Minibinder mutations against a YHS domain-containing protein

The target is the YHS domain-containing protein from Hyphomicrobiales.

Target sequence: MSLVKQSRRFVLAGLAMGLAAAALPSQAAEDVSFNTTYGLALRGFDPVGYFTENRAVKGLPTITTTYKGAIYEFASDANKATFLANPEKYVPQFGGFCAWATSQGYKADIDPHAFAVNDGKLYVNFSSFFRDKFHEDLKNNTAKAEANWAKVRTLTEIAR

Starting binder, a minibinder of 79 residues: SEEEIDEEFEELLENFSEDEQEEIEEIFEKVAEEQEGLPEIVVYYRASKSLKEFLKRRGINKKKTITRLTELFVEYQFA

Backbone model:
């Protein structure tokens, strides 16, 4: 099959389907601003490790803190102490939702390995493919995501 | 370019038998038909999920190839 022979976009008549509707059985309104699974941010990956090791570092369930309603796990007591000294430096931007999706006006989950640290800030994305799309026009996509965040943070639906 | 994307897509499909290629193409066509108006990530996820199920049913170990085919499909769909 050739994509050219099939149509440039595979645009066929189809059903408009809403975003995956299973809103997490989450708690009160502040849960919608943070991408957590039962309160756990970044699927348990260490937010400091992204900055110090430039890779996704798995945290330990025995080394944790809660910050603004989200639980963060750390790979070491040293990383936890670093976080506590300045949490806003290390928390992922856009509540830990996909940066690309935020730039497009919606919420999506993330792969903890699909990250970038840009200008001292942590961004996470749905996959490396969407991280790379975000970076194809980094300045513009960052600005779009920042402009969209006030509205996006209030959305209850998360693309899955 | 769209031509470069199409060339890579066809090259990757050559890693599969004719029957397998037909099933892969049917999966993409169904996703395209059913996903009009959906966000790019939702379309990516649905195609990826269907193709991973295809690999499992057929006992094929070509996850990287399927991932790249899905990326190319989405790139075309939302270009």

Structures and effects alike are computed here: each effect is read from a structure prediction model's interface score, and no experiment has confirmed any of them.

1. The first mutant carried D6Q in helix 1, F28L in helix 2 and I41L in helix 3 of the binder. It was far superior to the starting design by the score, so it became the reference. D6 had hydrogen-bonded to the target's S2 and to the backbone of L3 and V4; Q6 only grazed M1 and L3. Residue 28 touched nothing on the target before or after. L41 kept all the contacts of I41, packing on the target's Y106, A108, F126 and F130. The pose shifted, and the binder's V74 came to rest on F129, while E10, E25 and A32 lost contacts near the start of the target chain. These contacts, more lost than gained, don't explain so large a computed gain.

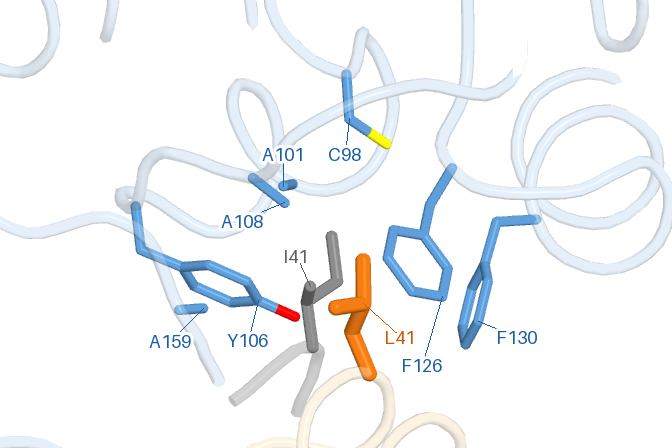
Close-up of I41L, with the old side chain gray, the new one orange and target residues, including Y106, A108, F126 and F130, blue. Throughout, dashed lines are the polar contacts of just the one model drawn; the text follows the consensus of the predictions, so the two can differ.

2. The next mutant combined F9L in helix 1, E25D in helix 2, E36Y in the loop after helix 2 and E71F in helix 4. Computed binding went down sharply, and the reference stayed. The model no longer placed the binder with confidence, so there are no new contacts to compare. In the reference, E36 lay against the target's R8, R9 and F10, and its side chain hydrogen-bonded to the backbone of R9 and F10. F9 packed on L3, E71 packed on F129, and E25 had no steady contact. One plausible factor is that tyrosine lacks the negative charge that suited E36 to a spot beside two arginines, but the four mutations weren't separated.

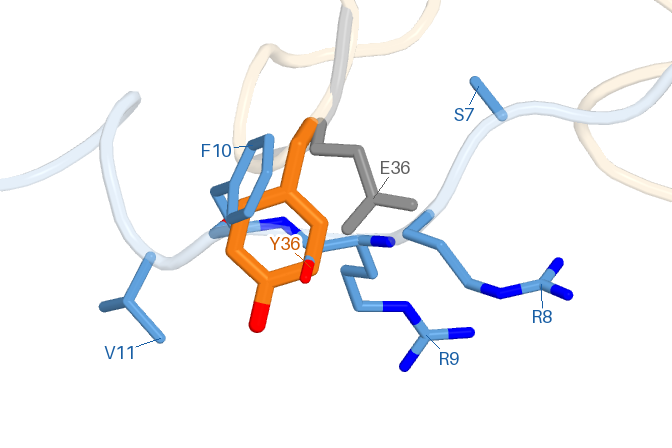
Close-up of E36Y, laid onto the earlier design's pose, near the target's R8, R9 and F10.

3. P39F, in the loop leading into helix 3, was joined by E40A, V42D and Y44I within that helix. This mutant was expected to be a much weaker binder, and the reference was kept. Again the model gave no trustworthy placement. Before the change, P39 packed on the target's Y106, E40 formed a salt bridge with K133 and also packed on F130, V42 sat against A159 and R160, and Y44 covered F126, S127, F129 and F130. Alanine has no charge to pair with K133, which probably contributed, though four contacting residues changed at once and the blame can't be divided.

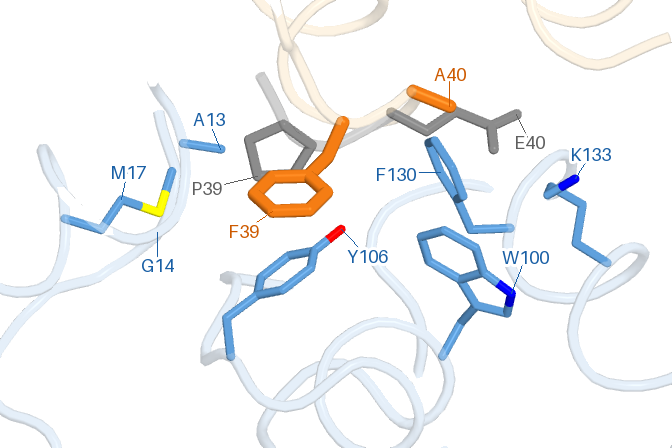
Close-up of E40A and P39F, laid onto the earlier design's pose, near the target's Y106, F130 and K133.

4. Here E36M and G37Y altered the loop after helix 2, and E71G altered helix 4. The combination was computed to be strongly unfavorable and was dropped. The binding pose could not be predicted with confidence. E36 had been the residue reaching R8, R9 and F10 on the target, while G37 had no steady contact and E71 rested on F129. Methionine, like the tyrosine tried earlier at position 36, is uncharged, so losing a negative group near the arginines may have hurt. The bulky residue at 37 and the bare glycine at 71 remain equally possible causes.

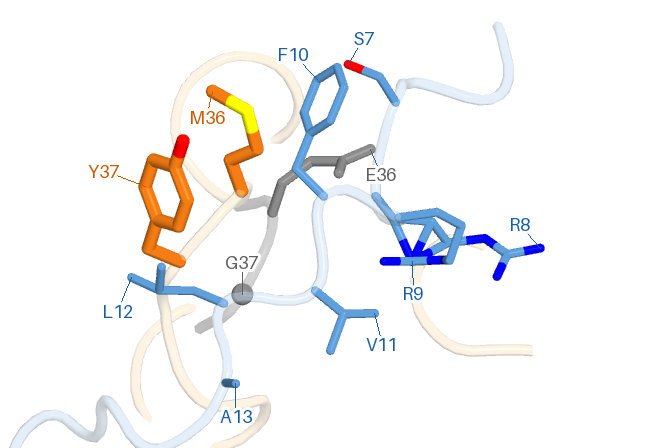
Close-up of E36M and G37Y, near the target's R8, R9 and F10.

5. This mutant paired Y44H in helix 3 with F73V and V74F in helix 4. By the score it was far inferior to the reference, which did not change. No reliable pose came out of the prediction. Y44 had packed on the target's F126, S127, F129 and F130, and V74 on F129, whereas F73 made only glancing contact with L3. Histidine is smaller and more polar than tyrosine, so it may have covered the phenylalanines less well. Since V74F altered a second residue facing F129, that inference stays tentative.

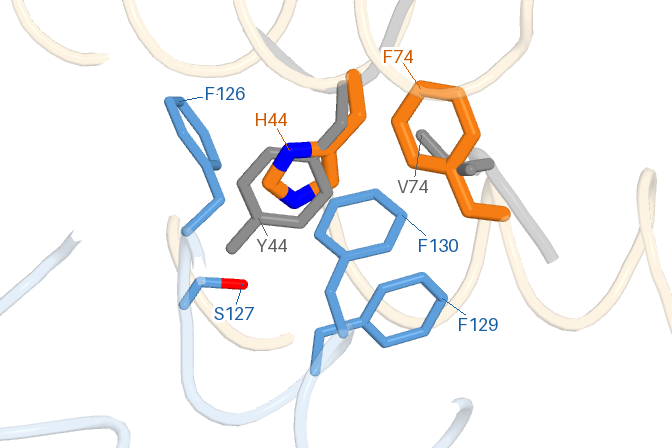
Close-up of Y44H and V74F, laid onto the earlier design's pose, near the target's F126, S127, F129 and F130.

6. E25L in helix 2 was tested together with E40I and R46D in helix 3. The three were expected to hurt binding badly, and none was carried forward. As before, the model was unsure where the binder sat. E25 had no steady contact to lose, and R46 only brushed the target's R160. E40 was the one with a substantial role, through its salt bridge with K133 and its packing on F130. Isoleucine could still offer a greasy surface to F130 but no charge to K133, which is a likely part of the predicted loss.

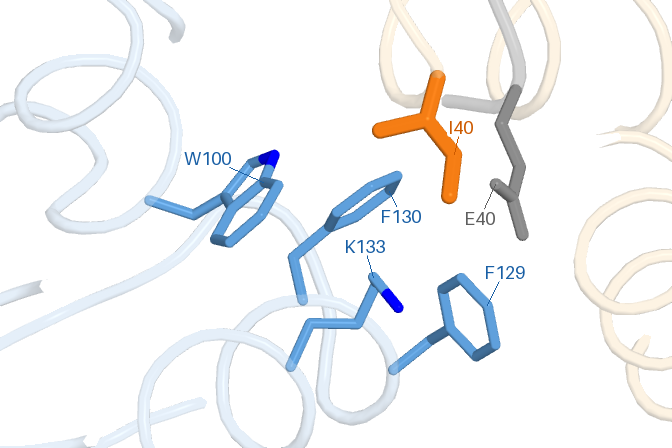
Close-up of E40I, near the target's W100, F129, F130 and K133.

7. Four mutations came together: Q35S in helix 2, S50A in helix 3, and T70I and E75L in helix 4. Computed binding went up plainly, and this mutant became the new reference. E75 had merely skimmed the target's F129; L75 packed on it. Positions 50 and 70 had no steady contact in either design, and S35 gained only a faint touch on the target's Q6. As the pose shifted, the binder's Q77 packed on K5 and its side chain hydrogen-bonded to the backbone of the target's Q6. A nonpolar leucine is a better match than a charged glutamate for an aromatic ring, which may account for part of the gain.

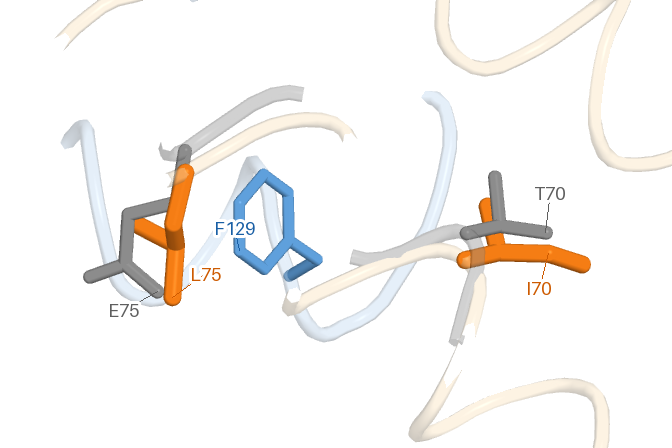
Close-up of E75L and T70I, near the target's F129.

8. The next mutant held Y45S in helix 3 and N61D in a loop. It was expected to be a stronger binder, by a plain margin, and it replaced the reference. Y45 had packed on the target's F126 and R160. S45 still packed on F126, and its side chain now hydrogen-bonded to the backbone of R160. Residue 61 made no steady contact either way. The shift in pose had costs: V42 no longer packed on A159 or R160, and R46 lost a hydrogen bond to the R160 backbone. The small hydroxyl of serine perhaps fits this edge better than a large ring, although N61D was not tested apart from it.

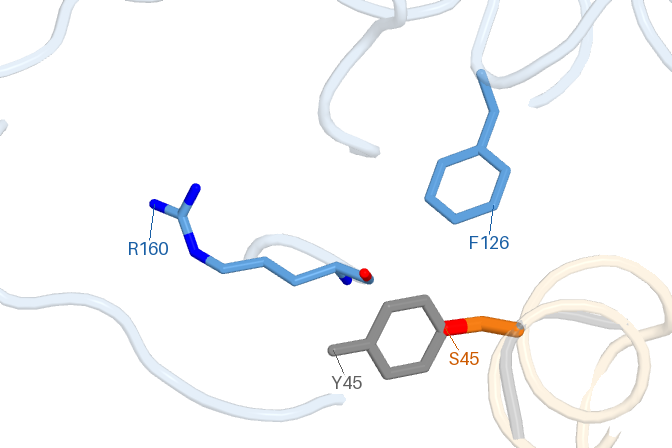
Close-up of Y45S, with the old binder laid onto the new pose, near the target's F126 and R160.

9. L38Q in the loop before helix 3, S45V in helix 3 and L75N in helix 4 made up this mutant. It was computed to be highly unfavorable, so the reference held. Q38 lost a weak touch on the target's L19. V45 packed on both F126 and R160 but gave up the hydrogen bond to the R160 backbone, since valine has no polar group in its side chain. N75 stayed on F129 and even gained a hydrogen bond to K133. Y44 also stopped packing on S127. The lost bond at 45 may matter, but the mixture doesn't prove it.

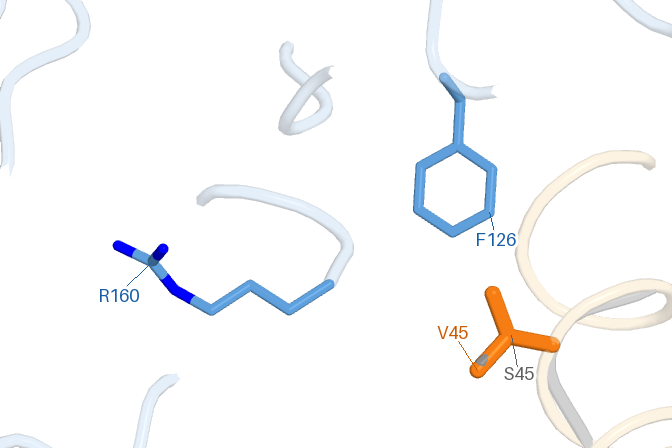
Close-up of S45V, with the old binder laid onto the new pose, near the target's F126 and R160.

10. L41H in helix 3 was combined with E71D and F73L in helix 4. The score put this mutant far below the reference, which was retained. On paper H41 did more than L41: it kept Y106, A108, F126 and F130, added C98 and A101, and hydrogen-bonded to Y106. D71 still packed on F129, and residue 73 touched nothing on the target in either case. Nearby, E40 gained a hydrogen bond to W100 but stopped packing on K133. A polar ring among mostly nonpolar neighbors may carry a cost that a tally of contacts misses.

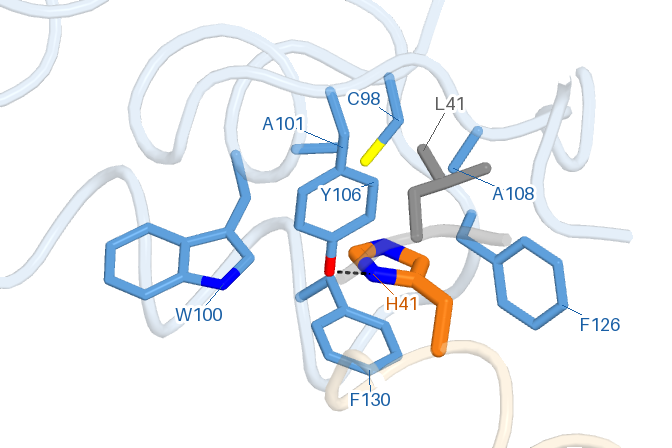
Close-up of L41H, near the target's C98, A101, Y106, A108, F126 and F130.

11. E29G in helix 2 and L75K in helix 4 were introduced together. Computed binding was essentially unchanged, and the reference was not replaced. Residue 29 had no steady contact before or after. K75 packed on the target's F129, as L75 had, despite a shift in pose. Lysine's long hydrocarbon stretch can lie against an aromatic ring much as leucine does, which would fit the level result.

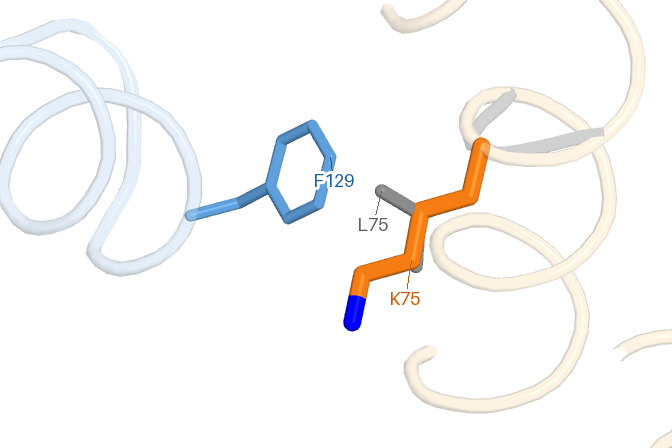
Close-up of L75K, with the old binder laid onto the new pose, near the target's F129.

12. This mutant contained F9I in helix 1, E25L in helix 2 and F73V in helix 4. It was inferior to the reference by the score, plainly though not drastically, and was set aside. None of the three positions held a steady contact with the target in either design. The pose shifted, and K49 even gained a side-chain hydrogen bond to the backbone of the target's R160. The contacts therefore give no reason for the predicted loss.

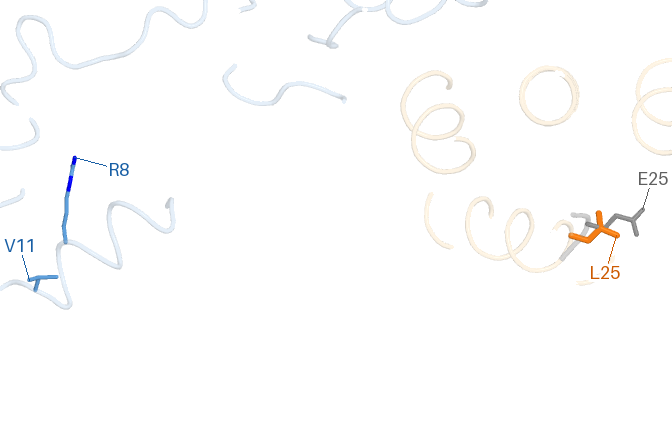
Close-up of E25L, near the target's R8 and V11.

13. G37V in the loop accompanied L41W and Y44N in helix 3. The mutant was expected to bind much more weakly, and the reference stayed in place. The prediction offered no dependable pose. L41 had packed on the target's Y106, A108, F126 and F130, Y44 on F126, S127, F129 and F130, and G37 had barely met G18. Asparagine is small and polar and has no ring to lay over the phenylalanines, a likely handicap. Tryptophan's bulk at 41 could be another, and the two can't be told apart.

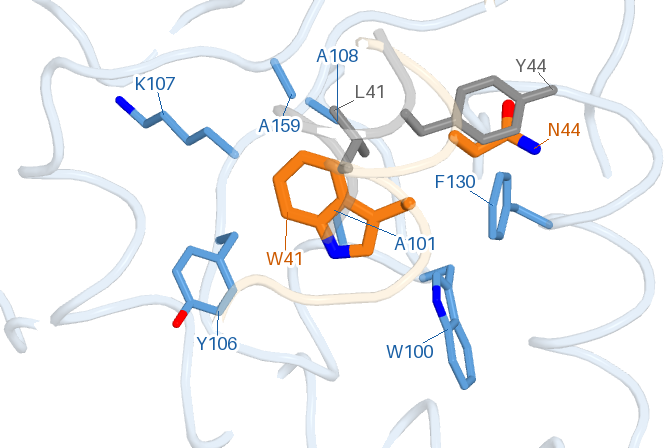
Close-up of L41W and Y44N, near the target's Y106, A108, F130 and A159.

14. Q21N in helix 2 and S45K in helix 3 formed the next pair. Together they were computed to be very unfavorable, and the reference was kept. Residue 21 had no steady contact before or after. K45 kept the packing on the target's F126 and the hydrogen bond to the R160 backbone, and added packing on R160 itself. Y44, however, lost its contact with S127. Setting a positive lysine against a positive arginine probably creates repulsion, which would fit a large predicted loss despite the contacts retained.

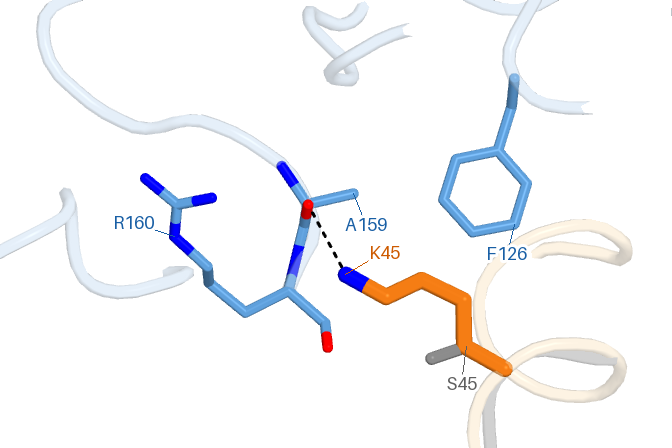
Close-up of S45K, with the old binder laid onto the new pose, near the target's F126, A159 and R160.

15. F9Y in helix 1 was joined by E40A and K49E in helix 3. Computed binding went down clearly, if less than in the worst cases, and the reference stood. A40 merely grazed the target's F130, where E40 had packed on both F130 and K133 and formed a salt bridge with K133. E49 lost a faint touch on R160, and residue 9 had no steady contact in either design. The missing salt bridge is the most visible change and a reasonable suspect.

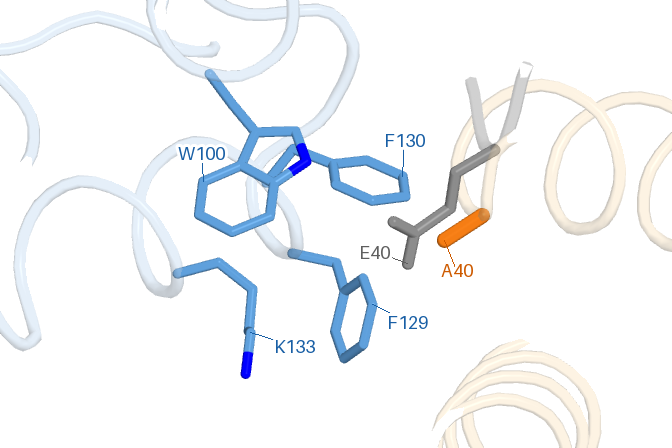
Close-up of E40A, near the target's W100, F129, F130 and K133.

16. V42F in helix 3 and E71V in helix 4 were tried as a pair. The mutant was neither superior nor inferior by the score, and the reference was left as it was. V42 had only brushed the target's A159, while F42 packed on both A159 and Y106. V71 stayed on F129, as E71 had, and F73 gained contact with L3. Against this, S45 lost its hydrogen bond to the R160 backbone. The added nonpolar contact and the lost polar one may have roughly cancelled.

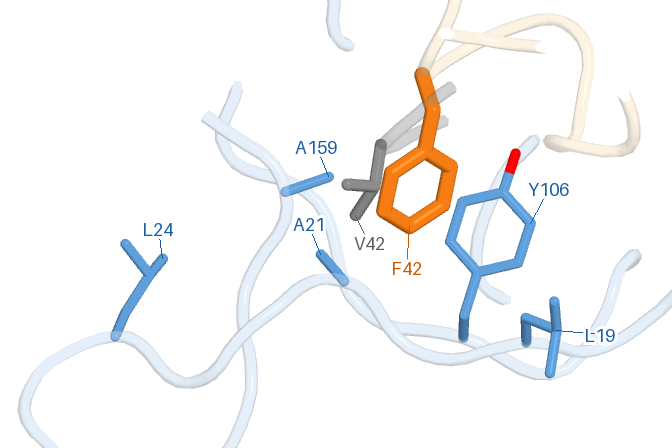
Close-up of V42F, near the target's Y106 and A159.

17. A32I in helix 2, E40K in helix 3, and L75F and Q77F in helix 4 were combined. Predicted binding fell steeply, and the reference remained. F75 packed on the target's F129 and F130, and I32 gained a contact with L12, while residue 77 had no steady contact before or after. K40 lost everything E40 had held, the K133 salt bridge included. Reversing the charge puts lysine where it would tend to repel K133, which may have outweighed the new nonpolar contacts.

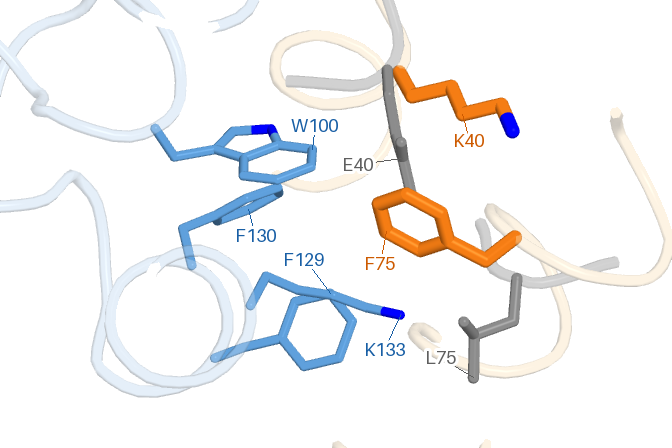
Close-up of E40K and L75F, near the target's F129, F130 and K133.

18. The mutations here were G37T in the loop, with Y44L and S45M in helix 3. They were expected to hurt binding severely, and the reference was unchanged. L44 packed on the target's F129 and F130 but no longer on F126 or S127. M45 spread over F126, A159 and R160 without the hydrogen bond S45 had made to the R160 backbone. T37 lost a slight touch on G18, and V74 came away from F129. Leucine is smaller than tyrosine and has no aromatic ring, which may explain the reduced coverage.

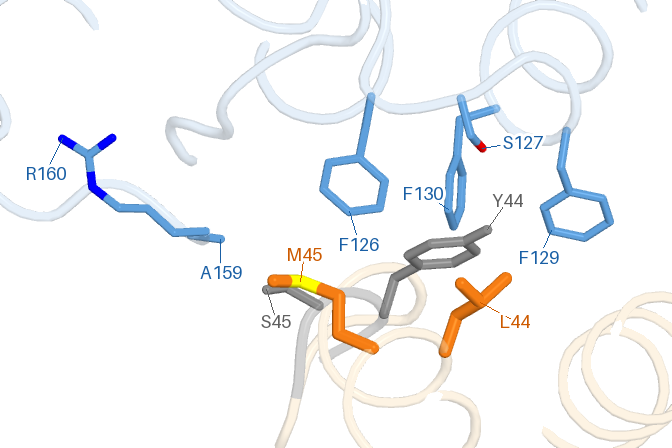
Close-up of Y44L and S45M, near the target's F126, F129, F130, A159 and R160.

19. F9Y, E10H and E14R in helix 1 were combined with L38W in the loop before helix 3. The score barely distinguished this mutant from the reference, which was kept. None of the three helix 1 positions had a steady contact with the target before or after, and W38 lost only the light touch L38 had made on L19. With so little at stake in the contacts, a level result is unsurprising.

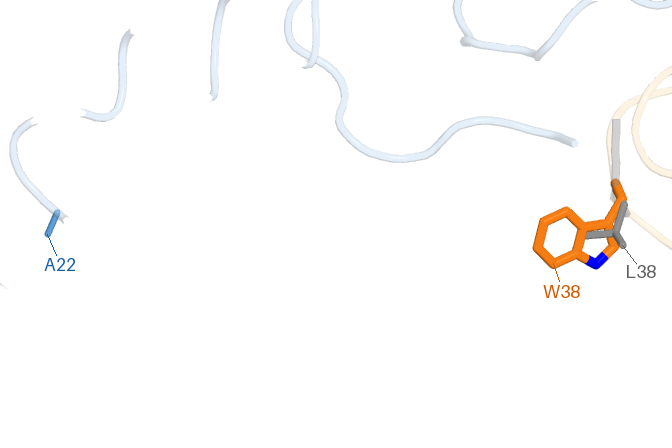
Close-up of L38W, near the target's A22.

The best design overall was therefore the mutant from trial 8, which also carries the mutations accepted in trials 1 and 7. It is expected to be a far stronger binder than the starting design.

Final binder: SEEEIQEEFEELLENFSEDEQEEIEEILEKVAEESEGLPELVVYSRASKALKEFLKRRGIDKKKTITRLIELFVLYQFA

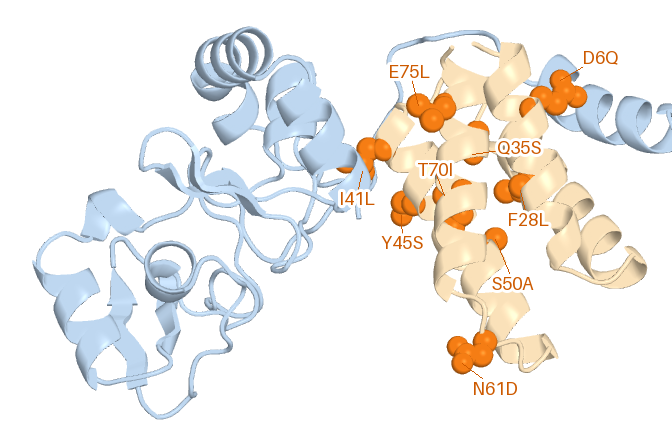
The whole final complex, with the target pale blue, the binder pale orange and the side chains that differ from the start shown as orange spheres.

What the predictions favor for this target is a helix 3 that covers a mostly nonpolar, aromatic patch and meets charge at its edges. Position 41 wants a mid-sized aliphatic residue for Y106, A108, F126 and F130; leucine and isoleucine made the same contacts, while mutants with histidine or tryptophan fared far worse. Position 44 wants tyrosine over F126, S127, F129 and F130, since every mutant replacing it was predicted to lose heavily. Position 40 wants a negative side chain for K133; alanine, isoleucine and lysine all appeared in losing mutants. At 45, serine looks best, near F126 and the R160 backbone, and valine, methionine and lysine are best avoided.

Helix 4 supplies a more forgiving surface against F129. Leucine and lysine scored alike at 75, and valine was tolerated at 71. Position 42 also accepted phenylalanine. In the loop, P39 packs on Y106, and larger residues at 37 appeared only in mutants that fell far behind. Most mutations were tested in company, so these preferences are leads to test one at a time.